Shaping a nanobody against a bacterial zinc-finger protein

Our target is a transcription factor zinc-finger domain-containing protein from a Planctomycetaceae bacterium, or possibly just one domain of it.

Here is its sequence: MYYVGICPQCEEGLLGIRVCDDQTVVLCDECDALWLSPPEKDAPPATLRADPPCPSCGDPLWGEQAHWADRKQVESVGWWSHIAGEAGNRDESGGTRTPDRIRPLADSSDLESTESAE

And here is the nanobody we start from: QVQLVESGGGLVQAGGSLRLSCAASGSISDFDAVGWYRQAPGKQRDFLAVIFSKGVTYYADSVKGRFTISRDNAKNTAYLQMNSLKVEDTAVYYCAAIRVTGRSVYYWGQGTQVTVSS

Computed backbone of the complex, before any changes:
């Protein structure tokens, strides 16, 4: 999954780019804190605590109809410049609450060296 | 500049009900989310409820079933109906609005005091 940084709420999770319905959001993979865009300094989450809903349709963001964004989806909302790295996840279905173990953060230079056409 | 003004706070007995209002100086339908938070003395500001632009709602577990968020676009006002109030609900209550125009912009009200007596 592509992520924009470490979650400022729990200081342990990664802020992944989640897609549900026609909505793209930022979701912490540990504490479920939700932002409507990549959080700026001191921006509180729009929701806190377990199992937040999709802002567009109300379905669970950890449900089977939601998924982690691919690069094209991140680029389409103009957030590629916010990506700090990519974490390994064996299950891309998005219905599982237990993502694979977090790899060490990839060097951001690897992501930045794969420049977007945008 | 958008301004939010909370009203409807006051003193209420435990088990009672209170409705808070959050009036916006602009059109409330322009916000992607409107939420309610509270802060007790010596504690961090705590999330209570949010309503998203398409009507999806989400509640903190501590208030689910007792509190109801709603909004009236014609009056440019969001509401928090609080039922079955407890002494631990005593706090300053804040409304916040979030607008996403490429980044999230947060607008906060000044707060209204709610005191629940036993």
């Amino acid at each position: 999954m592509y992520y924009v940084g470490i979650c400022p709420q729990c200081e342990e999770g990664l802020l992944g780019i989640r897609v549900c319905d026609d909505q793209t959001v930022v979701l912490c993979d540990e504490c479920d804190a939700l932002w409507l865009s990549p959080p700026e300094k001191d921006a509180p989450p729009a929701t806190l605590r377990a199992d937040p809903p999709c802002p567009s349709c109300g379905d669970p963001l950890w449900g089977e109809q939601a998924h982690w964004a691919d690069r094209k989806q991140v680029e389409s909302v103009g957030w590629w410049s916010h990506i700090a790295g990519e974490a390994g996840n064996r299950d891309e279905s998005g219905g599982t609450r237990t993502p694979d173990r977090i790899r060490p953060l990839a060097d951001s230079s690897d992501l930045e060296s794969t420049e977007s056409a945008e | 500049q958008v301004q939010l003004v909370e009203s409807g706070g006051g003193l209420v007995q435990a088990g009672g009900s209170l409705r808070l209002s959050c009036a916006a100086s602009g059109s409330i339908s322009d916000f992607d989310a409107v939420g309610w938070y509270r802060q007790a003395p010596g504690k961090q500001r705590d999330f209570l409820a949010v309503i998203f632009s398409k009507g999806v709602t989400y509640y903190a577990d501590s208030v689910k079933g007792r509190f109801t968020i709603s909004r009236d676009n014609a009056k440019n006002t969001a509401y928090l109906q609080m039922n079955s109030l407890k002494v631990e609900d005593t706090a300053v209550y804040y409304c916040a609005a979030i607008r996403v125009t490429g980044r999230s912009v947060y607008y906060w009200g000044q707060g209204t005091q709610v005191t629940v007596s036993s």

The site is mostly loop, running from the target's L36 to G58, with W35 on a strand and W79 on a helix. Much of it is nonpolar and rich in proline, with charges at E40 and R49. We number sequentially along each chain, without an antibody numbering scheme, and every mutation is in the binder. All the structures and outcomes here are computed, from predicted complexes assessed at the interface, and none is measured.

We begin with two mutations in CDR2, F52->W and K54->H. F52 rests against the target's L36, T47 and P55, and K54 hydrogen-bonds to its S56. The model says the pair greatly weakens the interface. No reliable pose emerges, so we have no new contacts to read. The larger ring may crowd its neighbours, or histidine may miss the serine, and we cannot separate the two.

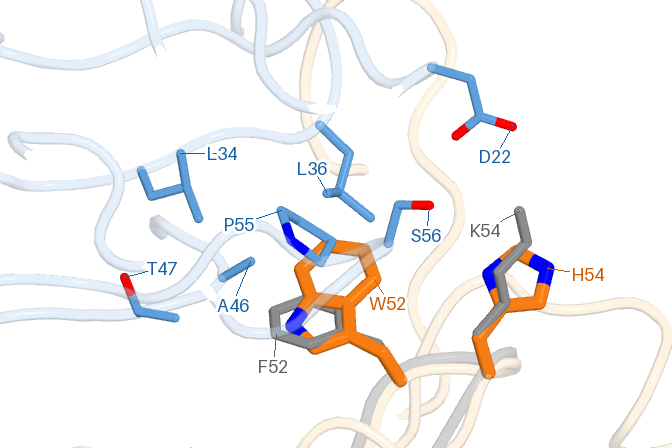
F52->W and K54->H overlaid on the earlier pose near the target's L36, P55 and S56, with old side chains gray, new ones orange and the target blue. Throughout, dashed lines are the polar contacts of just the one model drawn; a bond that most other predictions lack is treated as absent in the text.

Still working from the starting design, we try I98->L in CDR3, where isoleucine touches the target's A46. In this variant, the predicted interaction is weakened. Leucine leaves A46 and leans on the target's L36 instead. The two side chains are equally large and similarly greasy, so it is probably the branching that matters.

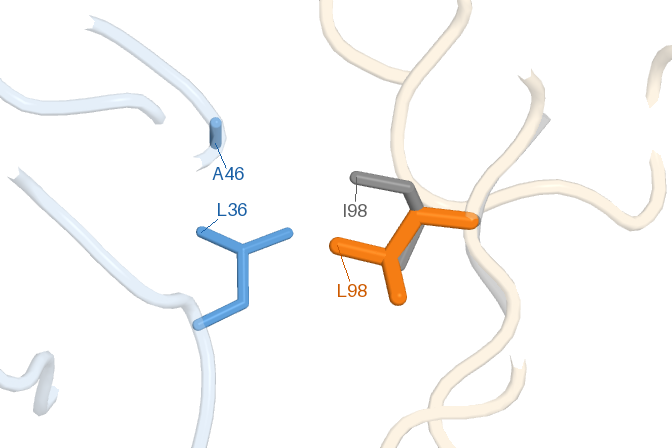
I98->L beside the target's L36 and A46.

Next come D32->N in CDR1 and Y58->E in CDR2. D32 only grazes the target's L36. Y58 lies against its T47, P52 and P53, and hydrogen-bonds to the backbone from L48 to A50. Together, the mutations make predicted binding much stronger. N32 remains at the fringe, but E58 touches the target's R49 and P53 and forms a salt bridge with the arginine. The binder's D61 also pairs with R49, while its K64 settles against it despite their like charges. Losing the bulky ring may let this face fit better around the arginine. We carry both mutations forward in the best design so far.

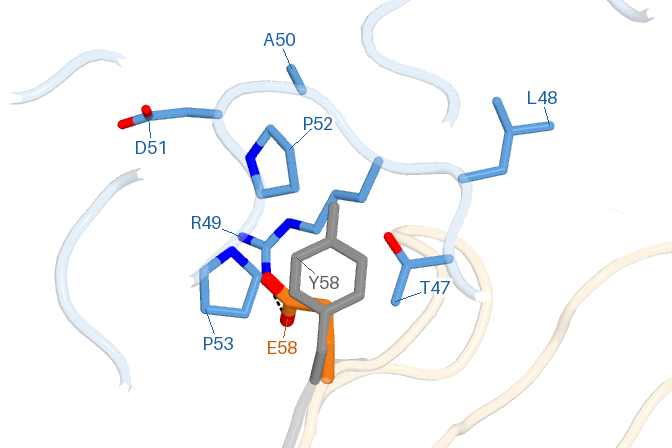
Y58->E along the target's loop from T47 to P53.

Next door we try Y59->W, at a CDR2 tyrosine that just brushes the target's R49. The model says this weakens the interface. Tryptophan makes no more contact than tyrosine does, and the binder loses both D61's salt bridge and K64's packing with R49. The bigger ring may be disturbing its neighbours.

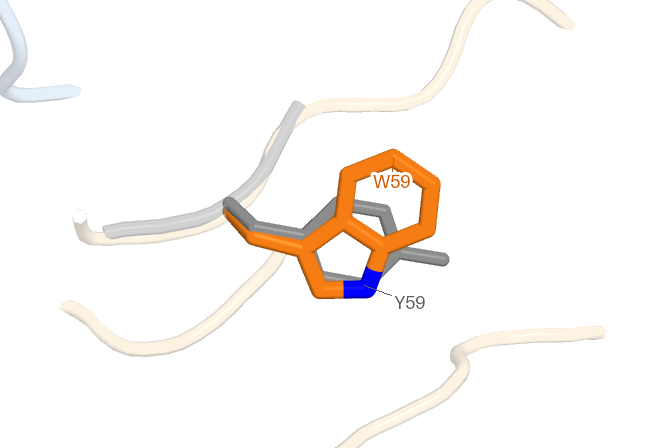
Y59->W, with no target residue near enough to be drawn.

Now we combine F52->W with S104->T. F52 sits against the target's L36, T47 and P55, while S104, in CDR3, hydrogen-bonds to its S37 through both backbone and side chain. In this variant, the predicted interaction is far weaker, and the model finds no convincing placement. Tryptophan at 52 has now appeared twice with this result, which makes its bulk a suspect, though threonine's extra methyl could also interfere.

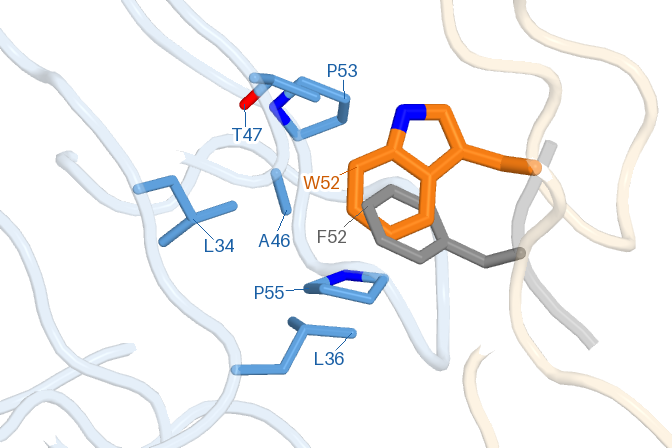
F52->W near the target's L36, T47 and P55.

The next trial is E58->D, shortening the side chain that touches the target's P53 and pairs with its R49. This makes predicted binding about the same. Aspartate keeps those contacts and adds packing and a hydrogen bond with the target's T47, but the binder's D61 loses its salt bridge and K64 its packing. Gains and losses plausibly cancel, and we keep glutamate.

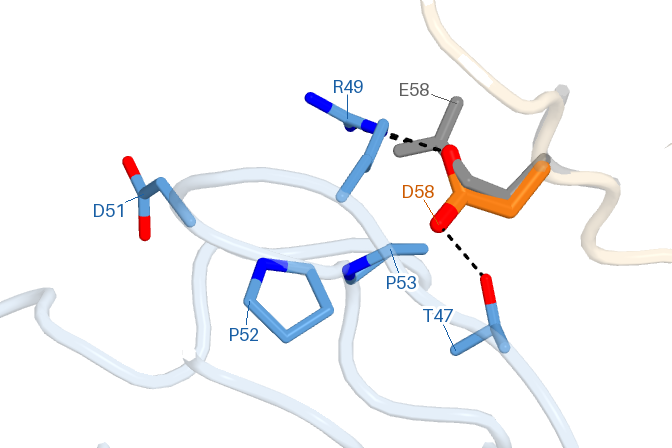
E58->D near the target's T47, R49 and P53.

We turn to CDR3 with R103->I and Y106->G. R103 forms a salt bridge with the target's E40. Y106 covers its A43 and P44 and hydrogen-bonds to the P44 backbone. The model says these mutations weaken the interface severely. Isoleucine touches E40 but cannot answer its charge, and glycine makes no lasting contact. The binder's Y37, F47 and K64 also lose some packing, although its Y59 gains a backbone hydrogen bond to the target's R49. Aromatic rings sit well on proline, so the missing tyrosine is a plausible cause, but so is the missing charge.

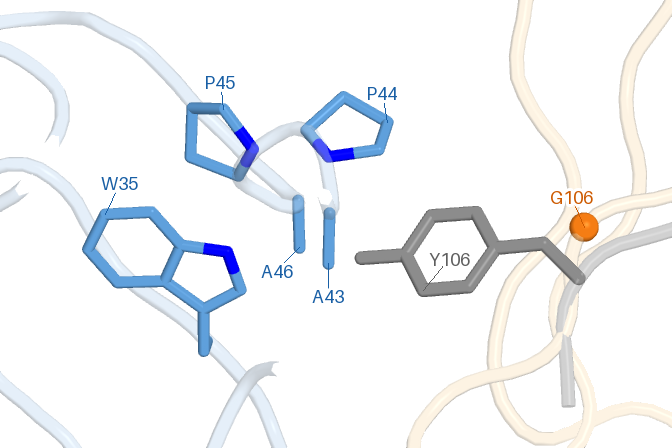
Y106->G beside the target's A43, P44 and P45.

Then we try E58->L with Y106->E, replacing the binder's glutamate at the target's R49 and P53, and its tyrosine at A43 and P44. In this variant, the interaction is predicted to be much weaker, with no trustworthy pose. A carboxylate seems a poor partner for alanine and proline, although the leucine may contribute too.

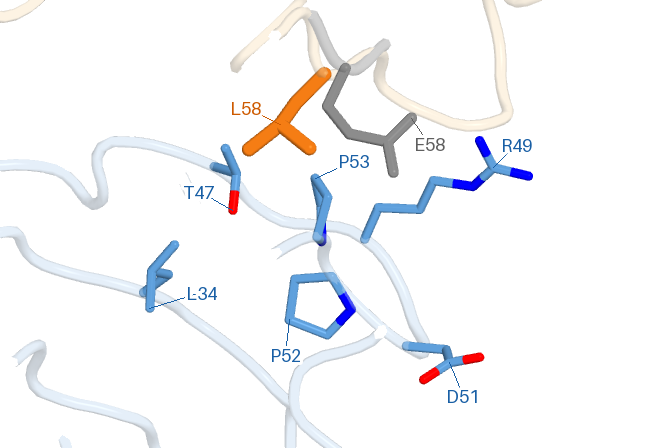
E58->L overlaid on the earlier pose, near the target's T47, R49 and P53.

With N32->D we restore the original CDR1 residue, at a position that only skims the target's L36. The mutation makes essentially no difference to predicted binding, and aspartate is just as peripheral. That tells us the earlier gain from D32->N with Y58->E comes from position 58. N32 stays.

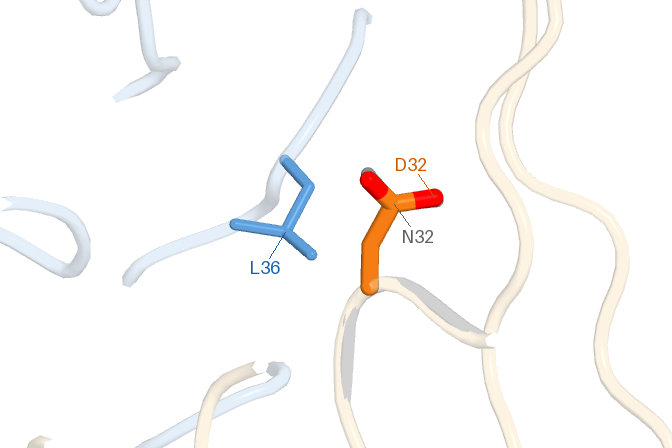
N32->D next to the target's L36.

Back in CDR3, we pair G102->D with Y106->I. The glycine's backbone hydrogen-bonds to the target's W79, and the tyrosine lies over its A43 and P44. The model says the pair sharply weakens the interface, and it cannot settle on a pose. Glycine may permit a turn that aspartate resists, and isoleucine lacks tyrosine's flat ring and hydroxyl. Either could be responsible.

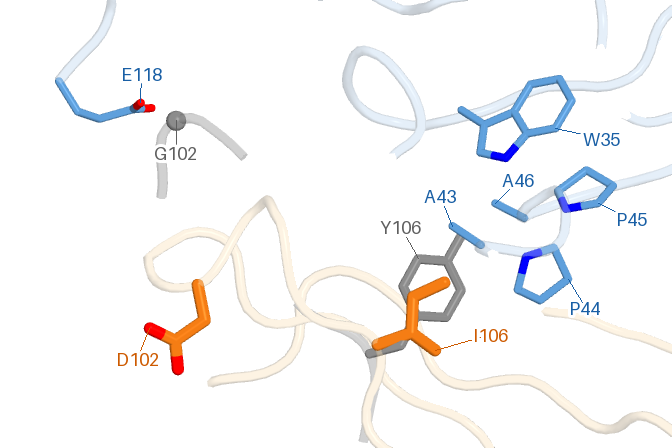
Y106->I and G102->D overlaid on the earlier pose, with the target's A43, P44, P45 and E118 among the residues drawn.

Our next combination is I98->L and R103->S, changing the binder's contact with the target's A46 and its salt bridge to E40. In this variant, the computed interaction is weakened. Leucine hardly reaches the target's L36 or A46, and serine hardly reaches its S37 or E40. Since I98->L is already unfavourable alone, we cannot tell what losing the salt bridge costs.

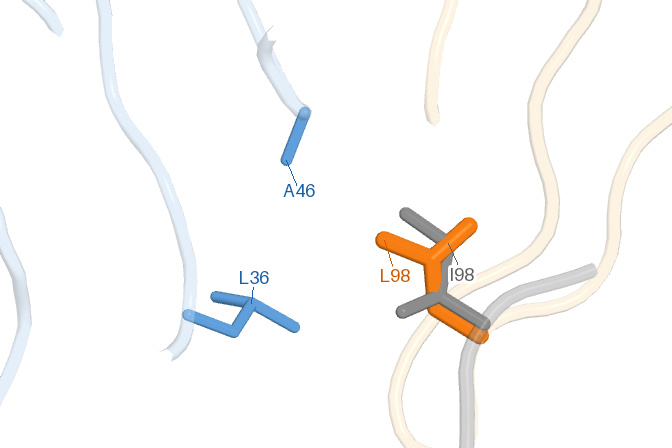
I98->L with the target's L36 and A46.

Now comes E58->A, which removes the carboxylate from the residue that pairs with the target's R49 and touches P53. This makes predicted binding stronger. Alanine keeps only the P53 contact. The binder's Y59 gains a backbone hydrogen bond to R49, D61 keeps its salt bridge, and K64 stops packing there. So position 58 does not need a charge. A small side chain may let the target's loop lie closer, with D61 still there to balance the arginine. The best design so far now carries N32 and A58.

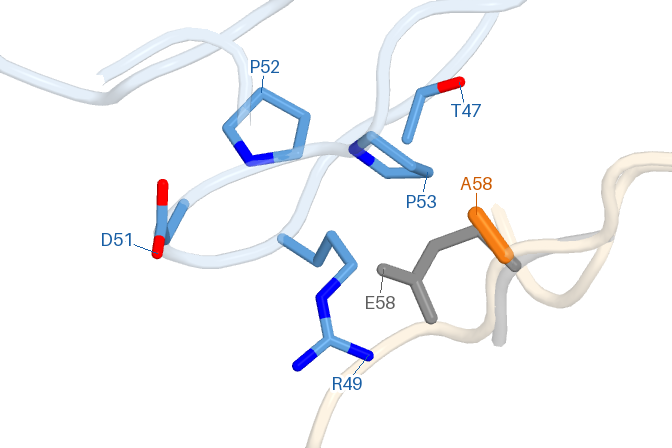
E58->A near the target's T47, R49 and P53.

From there we try K54->T and A58->Y. K54 touches and hydrogen-bonds to the target's S56, and A58 touches its P53. The model says this weakens the interface considerably. Threonine still touches S56, but bonds to the target's P55 backbone instead. Tyrosine regains the target's T47 and P52 and bonds to the backbone of R49 and A50. These contacts look respectable and do not explain the drop, but it fits the earlier gain on removing this tyrosine. Threonine may share the blame.

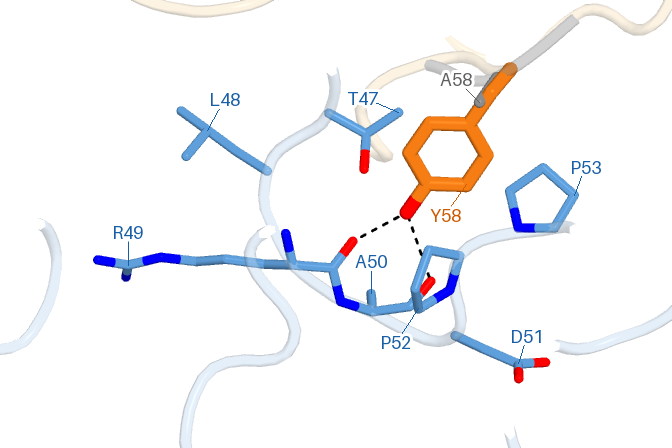
A58->Y along the target's residues T47 to P53.

We also test A58->Y alongside G102->N, changing the alanine at the target's P53 and the glycine bonded to its W79. In this variant, the predicted interaction is far weaker. Tyrosine again bonds to the target's loop backbone. Asparagine loses the hydrogen bond and only brushes the target's W79 and H82, while the binder's I98 comes away from A46. That suggests a shifted CDR3, possibly adding to a cost from the tyrosine.

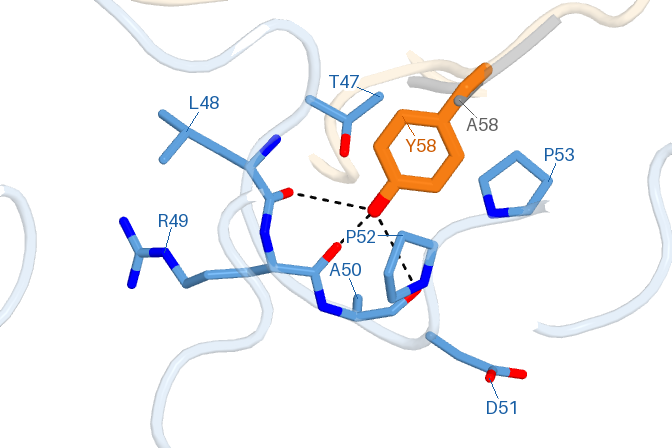
A58->Y beside the target's T47, L48, R49, A50 and P53.

Next are F52->I and S104->R. F52 now rests on the target's L36 and P55, and S104 hydrogen-bonds to its S37. The pair makes predicted binding much weaker, leaving no dependable pose. Isoleucine may cover that nonpolar patch less well than a ring, or arginine may be too large for the serine's place.

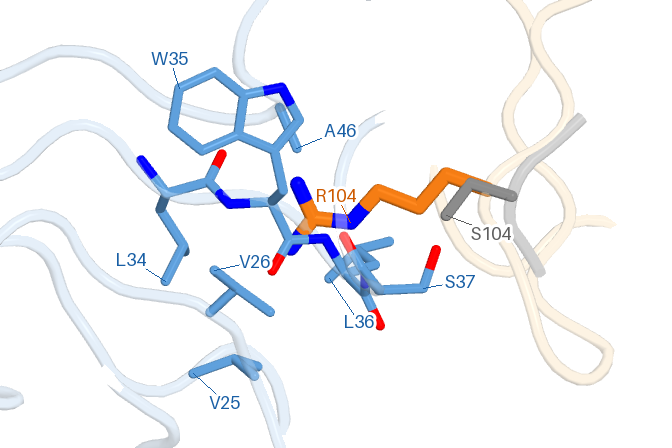
S104->R overlaid on the earlier pose, near the target's W35, L36 and S37.

Then we try F52->Y alone, adding a hydroxyl to the ring that lies on the target's L36 and P55. The model says this leaves the interface about as strong. Tyrosine keeps both contacts, reaches the target's A46 and hydrogen-bonds to its T47. The new bond may only repay the cost of taking the hydroxyl out of water. We keep phenylalanine.

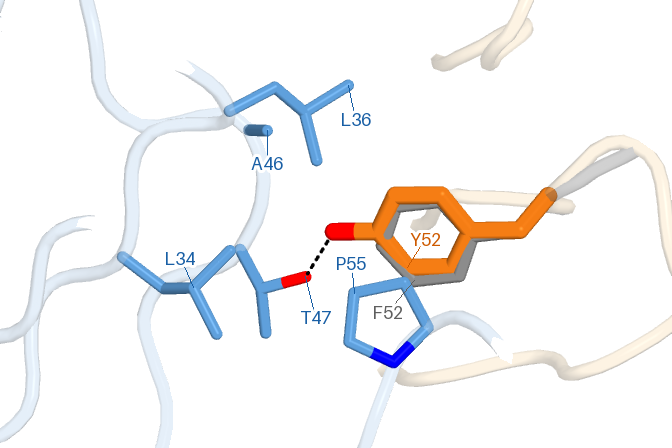
F52->Y among the target's L36, A46, T47 and P55.

That leaves the best design overall, which differs from the start by D32->N and Y58->A. It has a confidently modelled interface and far stronger predicted binding.

Its sequence is: QVQLVESGGGLVQAGGSLRLSCAASGSISDFNAVGWYRQAPGKQRDFLAVIFSKGVTAYADSVKGRFTISRDNAKNTAYLQMNSLKVEDTAVYYCAAIRVTGRSVYYWGQGTQVTVSS

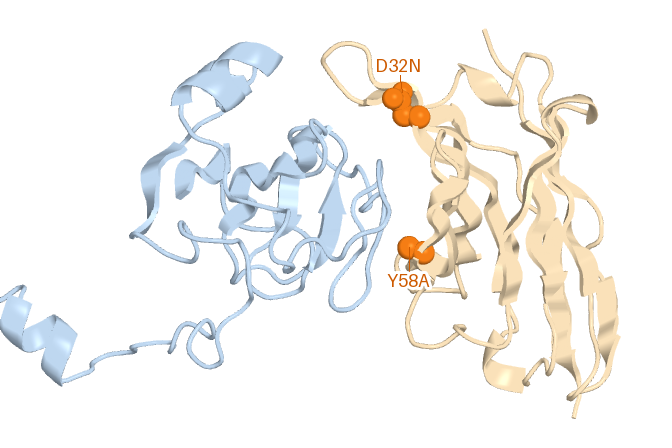
The final complex, with the target pale blue, the binder pale orange and the side chains that differ from the start as orange spheres.

So what does this target want from a binder? The predictions favour a small residue at binder position 58, facing the target's P53. Alanine does best, glutamate and aspartate come next, and tyrosine fares poorly despite its hydrogen bonds. Nearby, they favour keeping Y59 and D61, which meet the target's R49. At binder position 52 they favour phenylalanine or tyrosine over the target's L36 and P55, and at 98, isoleucine against its A46. Position 32 accepts either aspartate or asparagine.

The favoured design also keeps Y106 on the target's P44, R103 at E40, S104 at S37, G102 at W79 and K54 at S56. These are changed only in pairs, so their individual worth is less certain. The binder's Y37, F47, V56, V100 and W108 supply further packing and go untested. The predictions argue against tryptophan at 59 and leucine at 98 and, more tentatively, against tryptophan at 52, giving up the tyrosine at 106, or putting larger residues at 102 and 104.